The nanobody covers a patch of β-strands and adjoining loops on a KTSC domain-containing protein from Xanthobacter, where aromatic side chains lie among charged ones. None of these binders has been made or assayed, so structures and outcomes alike are predictions.

Target: MNALAQPIVPAAEVSATDDVLIHVRFAPNADIFTIDRLPEGQSGKAWFEHLYANASSYYRTFANGRGFFRIPASVFATL

Starting nanobody: QVQLQESGGGSVQAGGSLTLSCAASGYTSGIYARGWFRQAPGKENEGVAAINIRDGSTTYADSVKGRFTISRDNAKDTVYLRMNSLKPEDTAIYYCASFIFIGSPYDFNEYWGQGTQVTVSS

Backbone model:
Amino acid sequence: MNALAQPIVPAAEVSATDDVLIHVRFAPNADIFTIDRLPEGQSGKAWFEHLYANASSYYRTFANGRGFFRIPASVFATL
Amino acid sequence: QVQLQESGGGSVQAGGSLTLSCAASGYTSGIYARGWFRQAPGKENEGVAAINIRDGSTTYADSVKGRFTISRDNAKDTVYLRMNSLKPEDTAIYYCASFIFIGSPYDFNEYWGQGTQVTVSS
């Protein structure tokens, strides 16, 4: 039966896209240049600080002031 | 690849207005954010204004809030920076930038224009 492990159509229809991606780009002076899903009337800095305080375990950084959060949708809904 | 073409720079007296344009060409469908940086002599590069293409939200440096407005025309793949009530301290080379995210956060790219000079005389 080992050679008979049938390919099961992956549950590709089960959404692996539940995660909310929040990209952030800092300017060289560490100000927020852009950040995804910025709430109306809120500064980029305030939004980033809120996300980091509540979801820092989902945050990753890259070179040149780039970062992103990948937050499960159920968690994001509580933020 | 994305190419960015800036225009609209020039000289103006304090209190005047200018509008910068940045047209994008090439692969533009992956762009998620666009905006403007500036660099004055002897100063750090400063983020000026940005627009998130996915949701339309905007960010502005505190020094330009209320005076500058970023906008877009997606049909022309162009963003604009309307600069009102210009001050001598707004004098700088203004650079357009576009940020592309394709599928994965690891597939991040930035594209920059050549810069356009804005000079505000007192």
């Amino acid at each position: 039966m080992n050679a008979l492990a049938q390919p099961i159509v992956p549950a590709a229809e089960v959404s692996a896209t539940d995660d909310v991606l929040i990209h952030v780009r800092f300017a060289p002076n560490a100000d927020i240049f852009t950040i995804d899903r910025l709430p109306e009337g809120q500064s980029g800095k305030a939004w980033f600080e809120h996300l980091y305080a509540n979801a820092s375990s989902y945050y990753r950084t890259f070179a040149n002031g780039r970062g992103f959060f990948r937050i499960p949708a159920s968690v994001f809904a509580t933020l | 690849q994305v190419q960015l073409q800036e225009s609209g720079g020039g000289s103006v007296q304090a209190g005047g207005s200018l509008t910068l344009s940045c047209a994008a060409s090439g692969y533009t469908s992956g762009i998620y954010a666009r905006g403007w940086f500036r660099q004055a002599p002897g100063k750090e590069n400063e983020g000026v204004a940005a627009i998130n293409i996915r949701d339309g939200s905007t960010t502005y440096a505190d020094s330009v809030k209320g005076r500058f407005t970023i906008s877009r025309d997606n049909a022309k793949d162009t963003v604009y920076l309307r600069m009102n009530s210009l001050k001598p301290e707004d004098t700088a080379i203004y650079y357009c930038a576009s940020f592309i995210f394709i599928g994965s956060p690891y597939d991040f790219n930035e594209y920059w224009g050549q810069g356009t000079q804005v000079t505000v005389s007192s």

Numbering is sequential along each chain, not by an antibody scheme. All substitutions are in the binder. Each trial is compared with the parent, the best design so far, and its substitutions are carried forward only if it comes out ahead.

## Trial 1: A50D and S57L

In CDR2, Ala50 rests against the target's Phe33, and Ser57 grazes the target's Leu38. With aspartate and leucine there, predicted binding is weaker. No reliable pose emerges, possibly because a carboxylate is costly to bury against an aromatic ring.

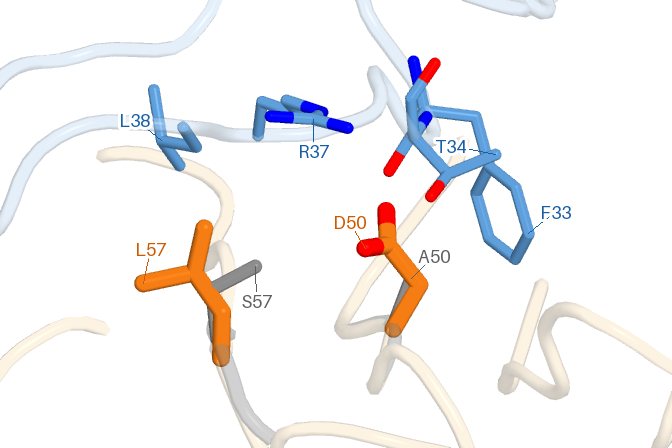
A50D and S57L overlaid on the parent's pose near target Phe33 and Leu38, with old side chains gray, new ones orange and target residues blue. Only one of the repeated predictions is pictured each time, with dashes for its possible hydrogen bonds; the text goes by what most predictions agree on, which may be fewer bonds.

## Trial 2: N52A and S57W

Asn52 in CDR2 hydrogen-bonds to the target's Asp36, while Ser57 sits at the edge of target Leu38. Computed binding goes down, and the variant cannot be placed with confidence. Alanine cannot make that side-chain bond, and tryptophan may be too bulky.

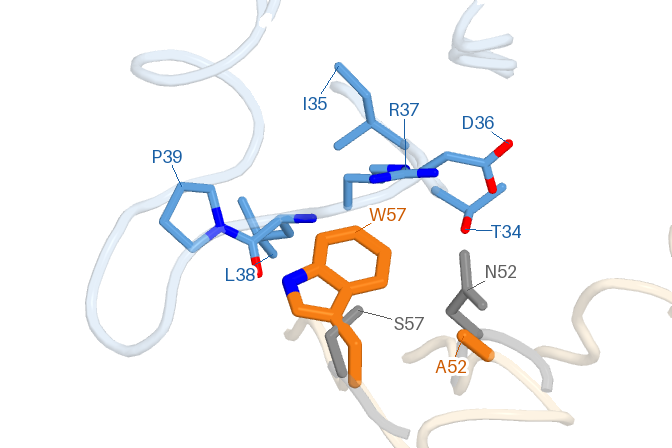
N52A and S57W on the parent's pose, near target Asp36 and Leu38.

## Trial 3: D55N and S57Q

Ser57 changes along with CDR2's Asp55, which hydrogen-bonds to the backbone of target Arg37. The pair comes out behind in the prediction, with an uncertain pose. Neutral asparagine may accept a backbone hydrogen bond less well than aspartate.

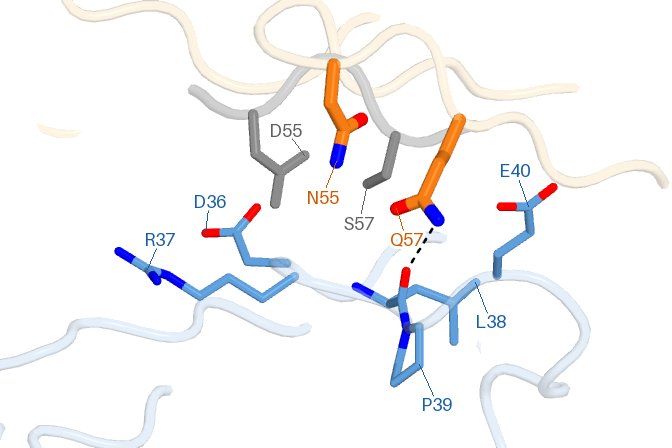
D55N and S57Q beside target Asp36, Arg37 and Leu38.

## Trial 4: I31T and I100L

Neither Ile31 in CDR1 nor Ile100 in CDR3 touches the target consistently. Predicted binding is weaker, and no dependable pose is found. The contacts do not explain this, though either isoleucine might support its loop's shape.

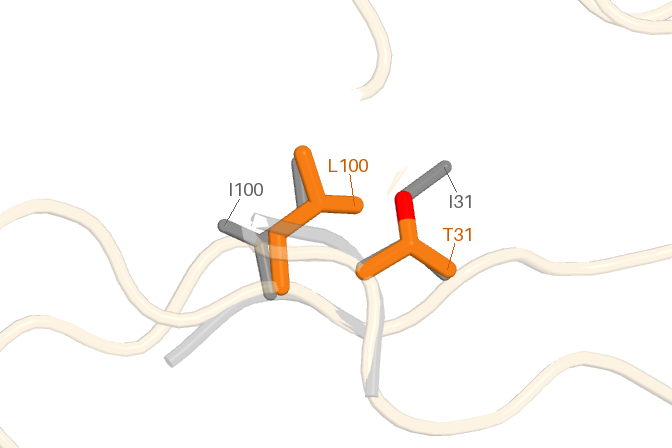
I31T and I100L, with no target residue close enough to draw.

## Trial 5: A50V and F99L

Ala50 and CDR3's Phe99 both touch the target's Phe33, and Phe99 also lies against target Arg25. Computed binding drops, leaving the pose unresolved. Valine may crowd the site, while leucine lacks the flat ring that suits aromatic and arginine neighbors.

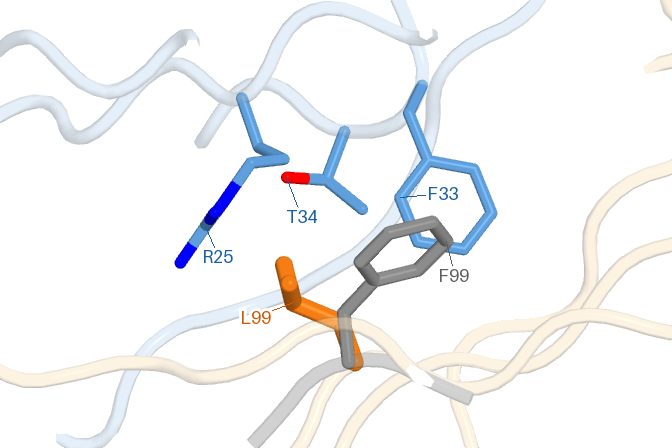
F99L near target Arg25, Phe33 and Thr34.

## Trial 6: A50D and F99Y

The same two binder residues at target Phe33 become aspartate and tyrosine. This variant falls behind in the prediction and has no trustworthy pose. The ring at position 99 survives, but both substitutions bring polar groups to a largely nonpolar contact.

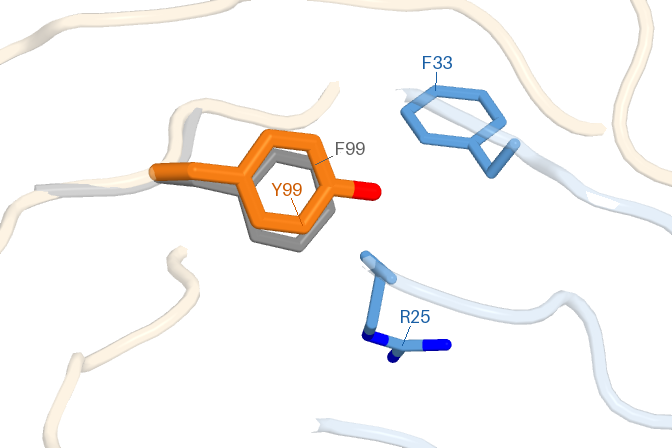
F99Y on the parent's pose, near target Arg25 and Phe33.

## Trial 7: R54Y and Y106V

Arg54 in CDR2 forms a salt bridge with the target's Asp36, and Tyr106 in CDR3 leans on the target's Phe62. Predicted binding weakens, with no clear placement. Tyrosine cannot supply the salt bridge, although the valine may also contribute to the loss.

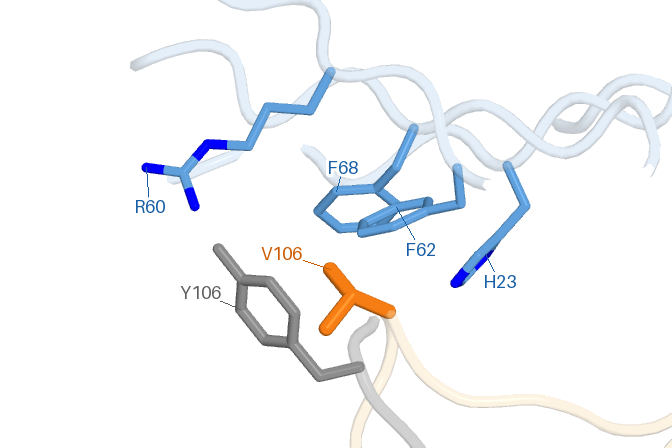
Y106V near target Arg60, Phe62 and Phe68.

## Trial 8: F101I and P105M

Within CDR3, Phe101 contacts the target's His23, and Pro105 nestles against target Leu21 and Phe68. Down goes computed binding, and the pose is doubtful. Both replacements are hydrophobic, so altered shape or the loss of proline's rigidity may be responsible.

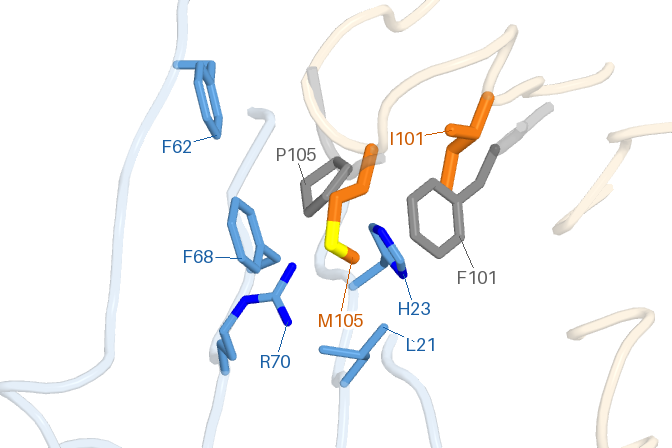
F101I and P105M near target Leu21, His23 and Phe68.

## Trial 9: R54Q and P105S

These substitutions replace Arg54, the partner of target Asp36, and Pro105, which meets target Leu21 and Phe68. The variant comes out behind in the prediction, without a settled pose. Losing a charge pair or loosening CDR3 could each account for it.

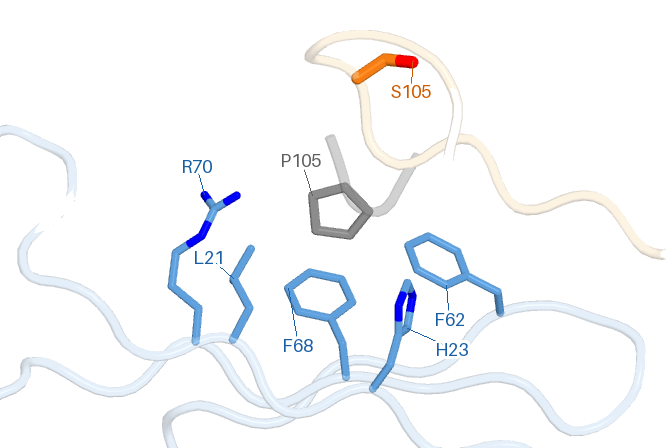
P105S on the parent's pose, near target Leu21 and Phe68.

## Trial 10: Y32E and F108W

Tyr32 in CDR1 and Phe108 in CDR3 both touch the target's His23. Phe108 also lies against target Arg66 and makes a backbone hydrogen bond to it. Predicted binding is weaker, and no convincing complex forms. Glutamate gives up a ring, and tryptophan may not fit where phenylalanine does.

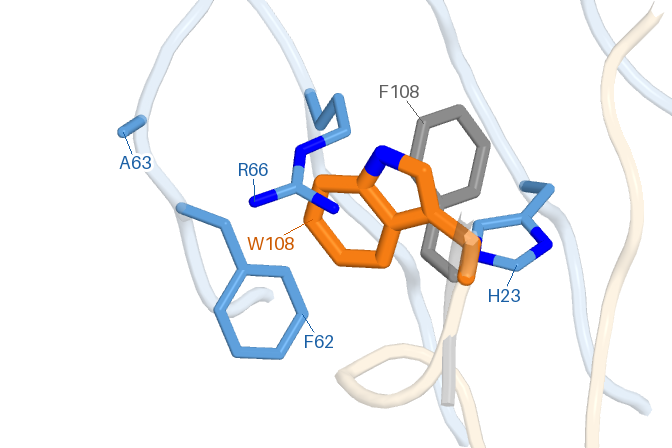
F108W on the parent's pose, near target His23, Phe62 and Arg66.

## Trial 11: A50G and S57L

Ala50 loses the methyl group that meets target Phe33, and Ser57, just reaching target Leu38, becomes leucine. Computed binding falls, with no reliable pose. Alanine may be the best fit, since larger and smaller replacements both lose, but none is tested alone.

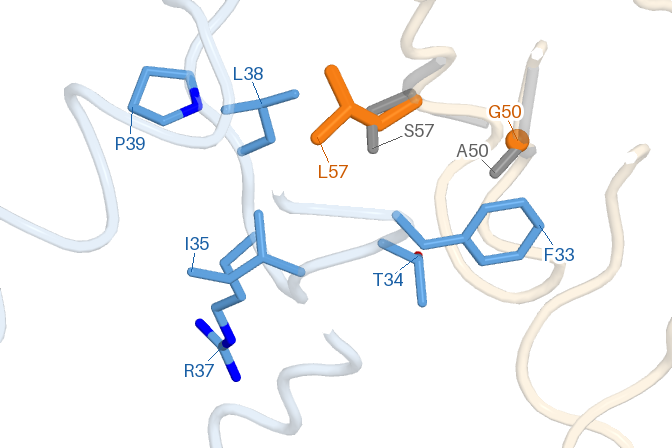
A50G and S57L on the parent's pose, near target Phe33 and Leu38.

## Trial 12: T59V and Y106F

Each substitution removes a hydroxyl. Thr59 in CDR2 hydrogen-bonds to the backbone of target Phe33, and Tyr106 contacts target Phe62. The prediction puts the variant behind and leaves its placement uncertain. Valine probably forfeits the hydrogen bond without adding compensating contact.

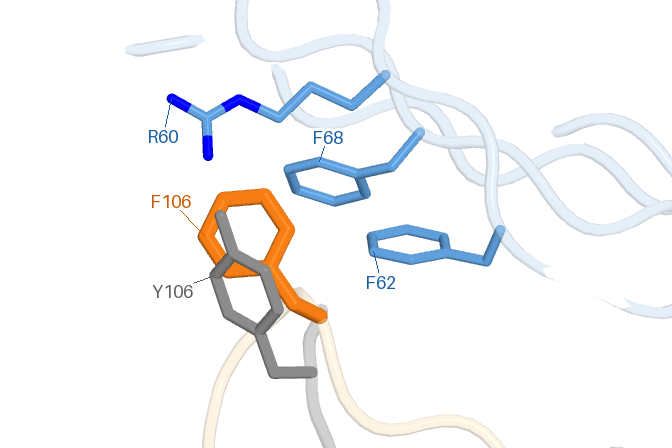
Y106F near target Arg60, Phe62 and Phe68.

## Trial 13: T59V and F99W

Thr59 bonds to the backbone of target Phe33, while Phe99 lies against that residue and target Arg25. Predicted binding is weaker and the pose unreliable. Besides the missing hydroxyl, the larger ring may cause crowding. The parent remains the starting nanobody.

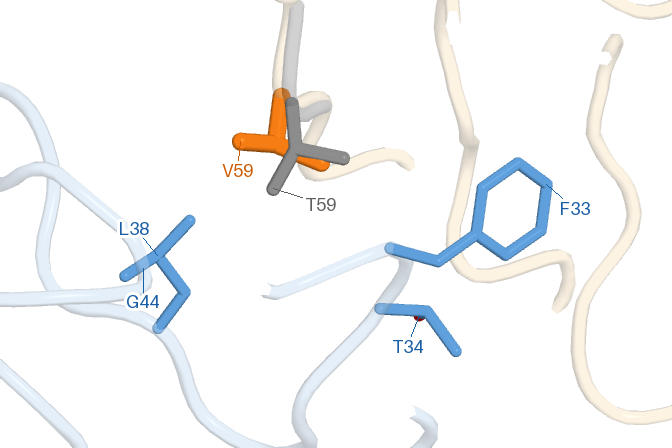
T59V on the parent's pose, near target Phe33 and Thr34.

## Trial 14: R34M and T59Y

Arg34 in CDR1 has no consistent target contact, and Thr59 makes its hydrogen bond to the backbone of target Phe33. Computed binding goes up by a large margin, and both substitutions enter the parent.

Tyr59 hydrogen-bonds to the target's Asp31 and lies across target Asp31, Ile32 and Phe33. Elsewhere, the binder's Glu110 gains a salt bridge to target Arg66. Tyrosine plausibly offers what valine could not: a broad packing face with a polar tip. Met34 makes no steady contact either, but it could help indirectly, so the credit cannot be divided.

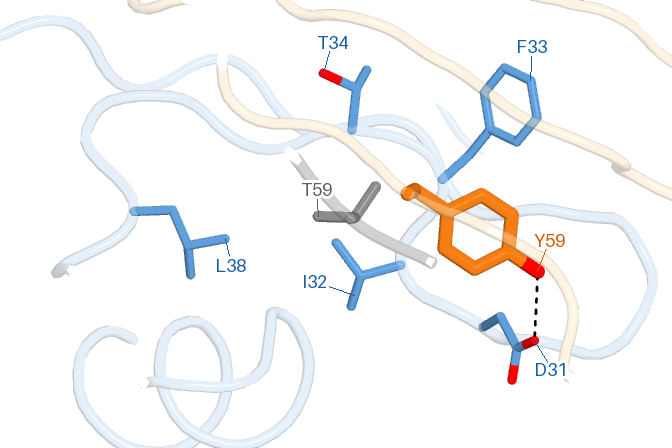
T59Y beside target Asp31, Ile32 and Phe33.

## Trial 15: F101D and Y106Q

In this parent, Phe101 touches target His23, and Tyr106 rests on target Arg60, Phe62 and Phe68. With two polar replacements, predicted binding is stronger, and both are carried forward.

Asp101 still meets His23, whereas Gln106 has no steady contact. The binder's Pro105 leaves target Leu21 and Phe68, and its Ile102 now contacts Leu21 and His23, with a backbone hydrogen bond to the latter. The gain probably reflects CDR3 settling differently against the target's strand, which the earlier hydrophobic replacements at these positions may not have encouraged.

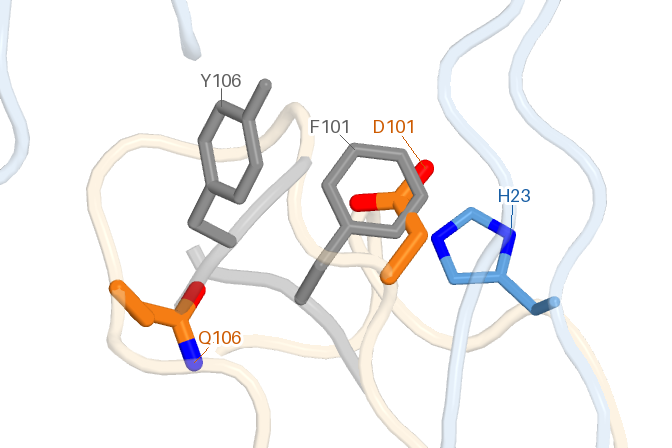
F101D and Y106Q near target His23, with the old binder overlaid on the new pose.

## Trial 16: Y32W and F99Y

Tyr32 contacts target His23, and Phe99 contacts target Arg25 and Phe33. The variant comes out behind in the prediction, so the parent stands.

Trp32 reaches target His23, Val24, Thr34 and Asp36, while Tyr99 keeps the old contacts and adds a hydrogen bond to Arg25. The binder's Asn52 bonds to the backbone of target Ile35, and its Pro105 returns to target Phe68. However, the binder's Ile102 loses its hold on Leu21 and His23, including the backbone bond. That loss may outweigh the additions.

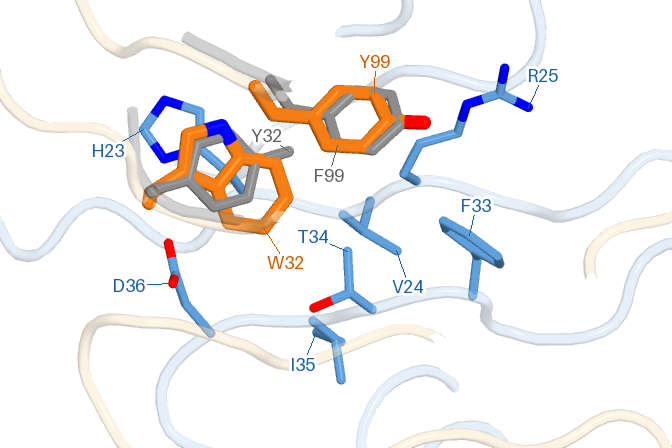
Y32W and F99Y near target His23, Arg25, Phe33 and Asp36.

## Trial 17: Y32T and S57T

Tyr32 lies against target His23, and Ser57 now rests on target Leu38. Computed binding goes down sharply, and no dependable pose remains. Threonine may be too short at position 32 or too branched at 57, where every larger replacement has been part of a losing pair.

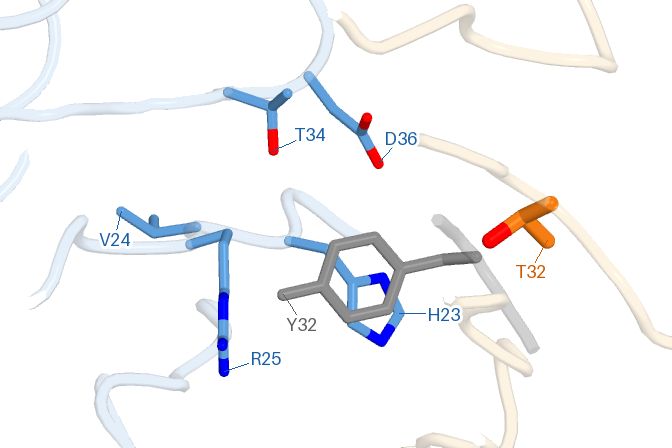
Y32T near target His23, Thr34 and Asp36.

## Trial 18: D55N and Y59W

Asp55 bonds to the backbone of target Arg37. Tyr59 hydrogen-bonds to target Asp31 and lies against Asp31 and Phe33. Predicted binding is far weaker, with no credible pose. Tryptophan lacks tyrosine's hydroxyl, but D55N also appears in an earlier loss, so either could be responsible.

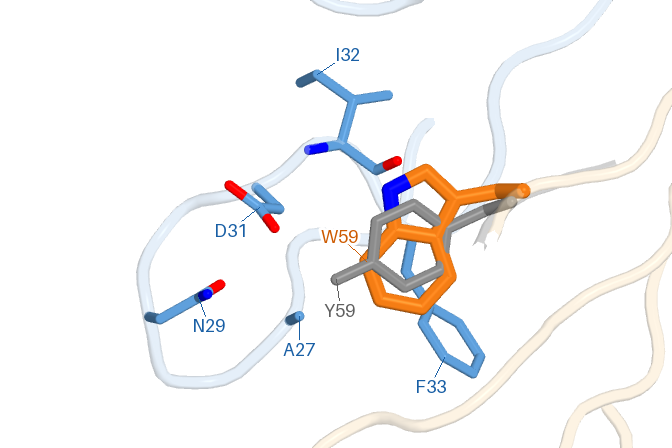
Y59W on the parent's pose, near target Asp31, Ile32 and Phe33.

## The best design

The best design is that of trial 15, carrying R34M, T59Y, F101D and Y106Q. Its predicted binding is far stronger than the starting nanobody's, and its interface is modelled with confidence.

Final nanobody: QVQLQESGGGSVQAGGSLTLSCAASGYTSGIYAMGWFRQAPGKENEGVAAINIRDGSTYYADSVKGRFTISRDNAKDTVYLRMNSLKPEDTAIYYCASFIDIGSPQDFNEYWGQGTQVTVSS

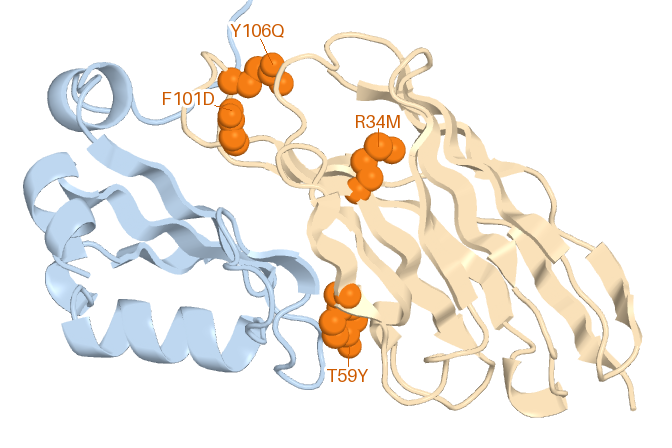
The final complex, with the target pale blue, the binder pale orange and the changed side chains as orange spheres.

## What the target wants

Around the target's Phe33 and Arg25, the predictions favor phenylalanine at binder position 99 and a small alanine at 50, alongside the unchanged framework Phe37. At 59 they favor tyrosine, whose ring and hydroxyl reach the target's Asp31. Along target Asp36 to Leu38, they favor compact polar binder residues: Asn52, Asp55 and Ser57.

The target's His23 is met by the binder's Tyr32, Asp101, Ile102 and Phe108. Ile102 and Phe108 each combine hydrophobic packing with a backbone hydrogen bond, and both reach target Phe68. The binder's acidic Glu110 pairs with target Arg25 and Arg66. Position 106 need not be aromatic, at least alongside Asp101.

The predictions discourage enlarging Ser57, replacing Ala50, Phe99 or Tyr32, neutralizing Asp55, and adding contacts at the expense of Ile102. Because every trial changes two residues, these preferences are inferences from pairs.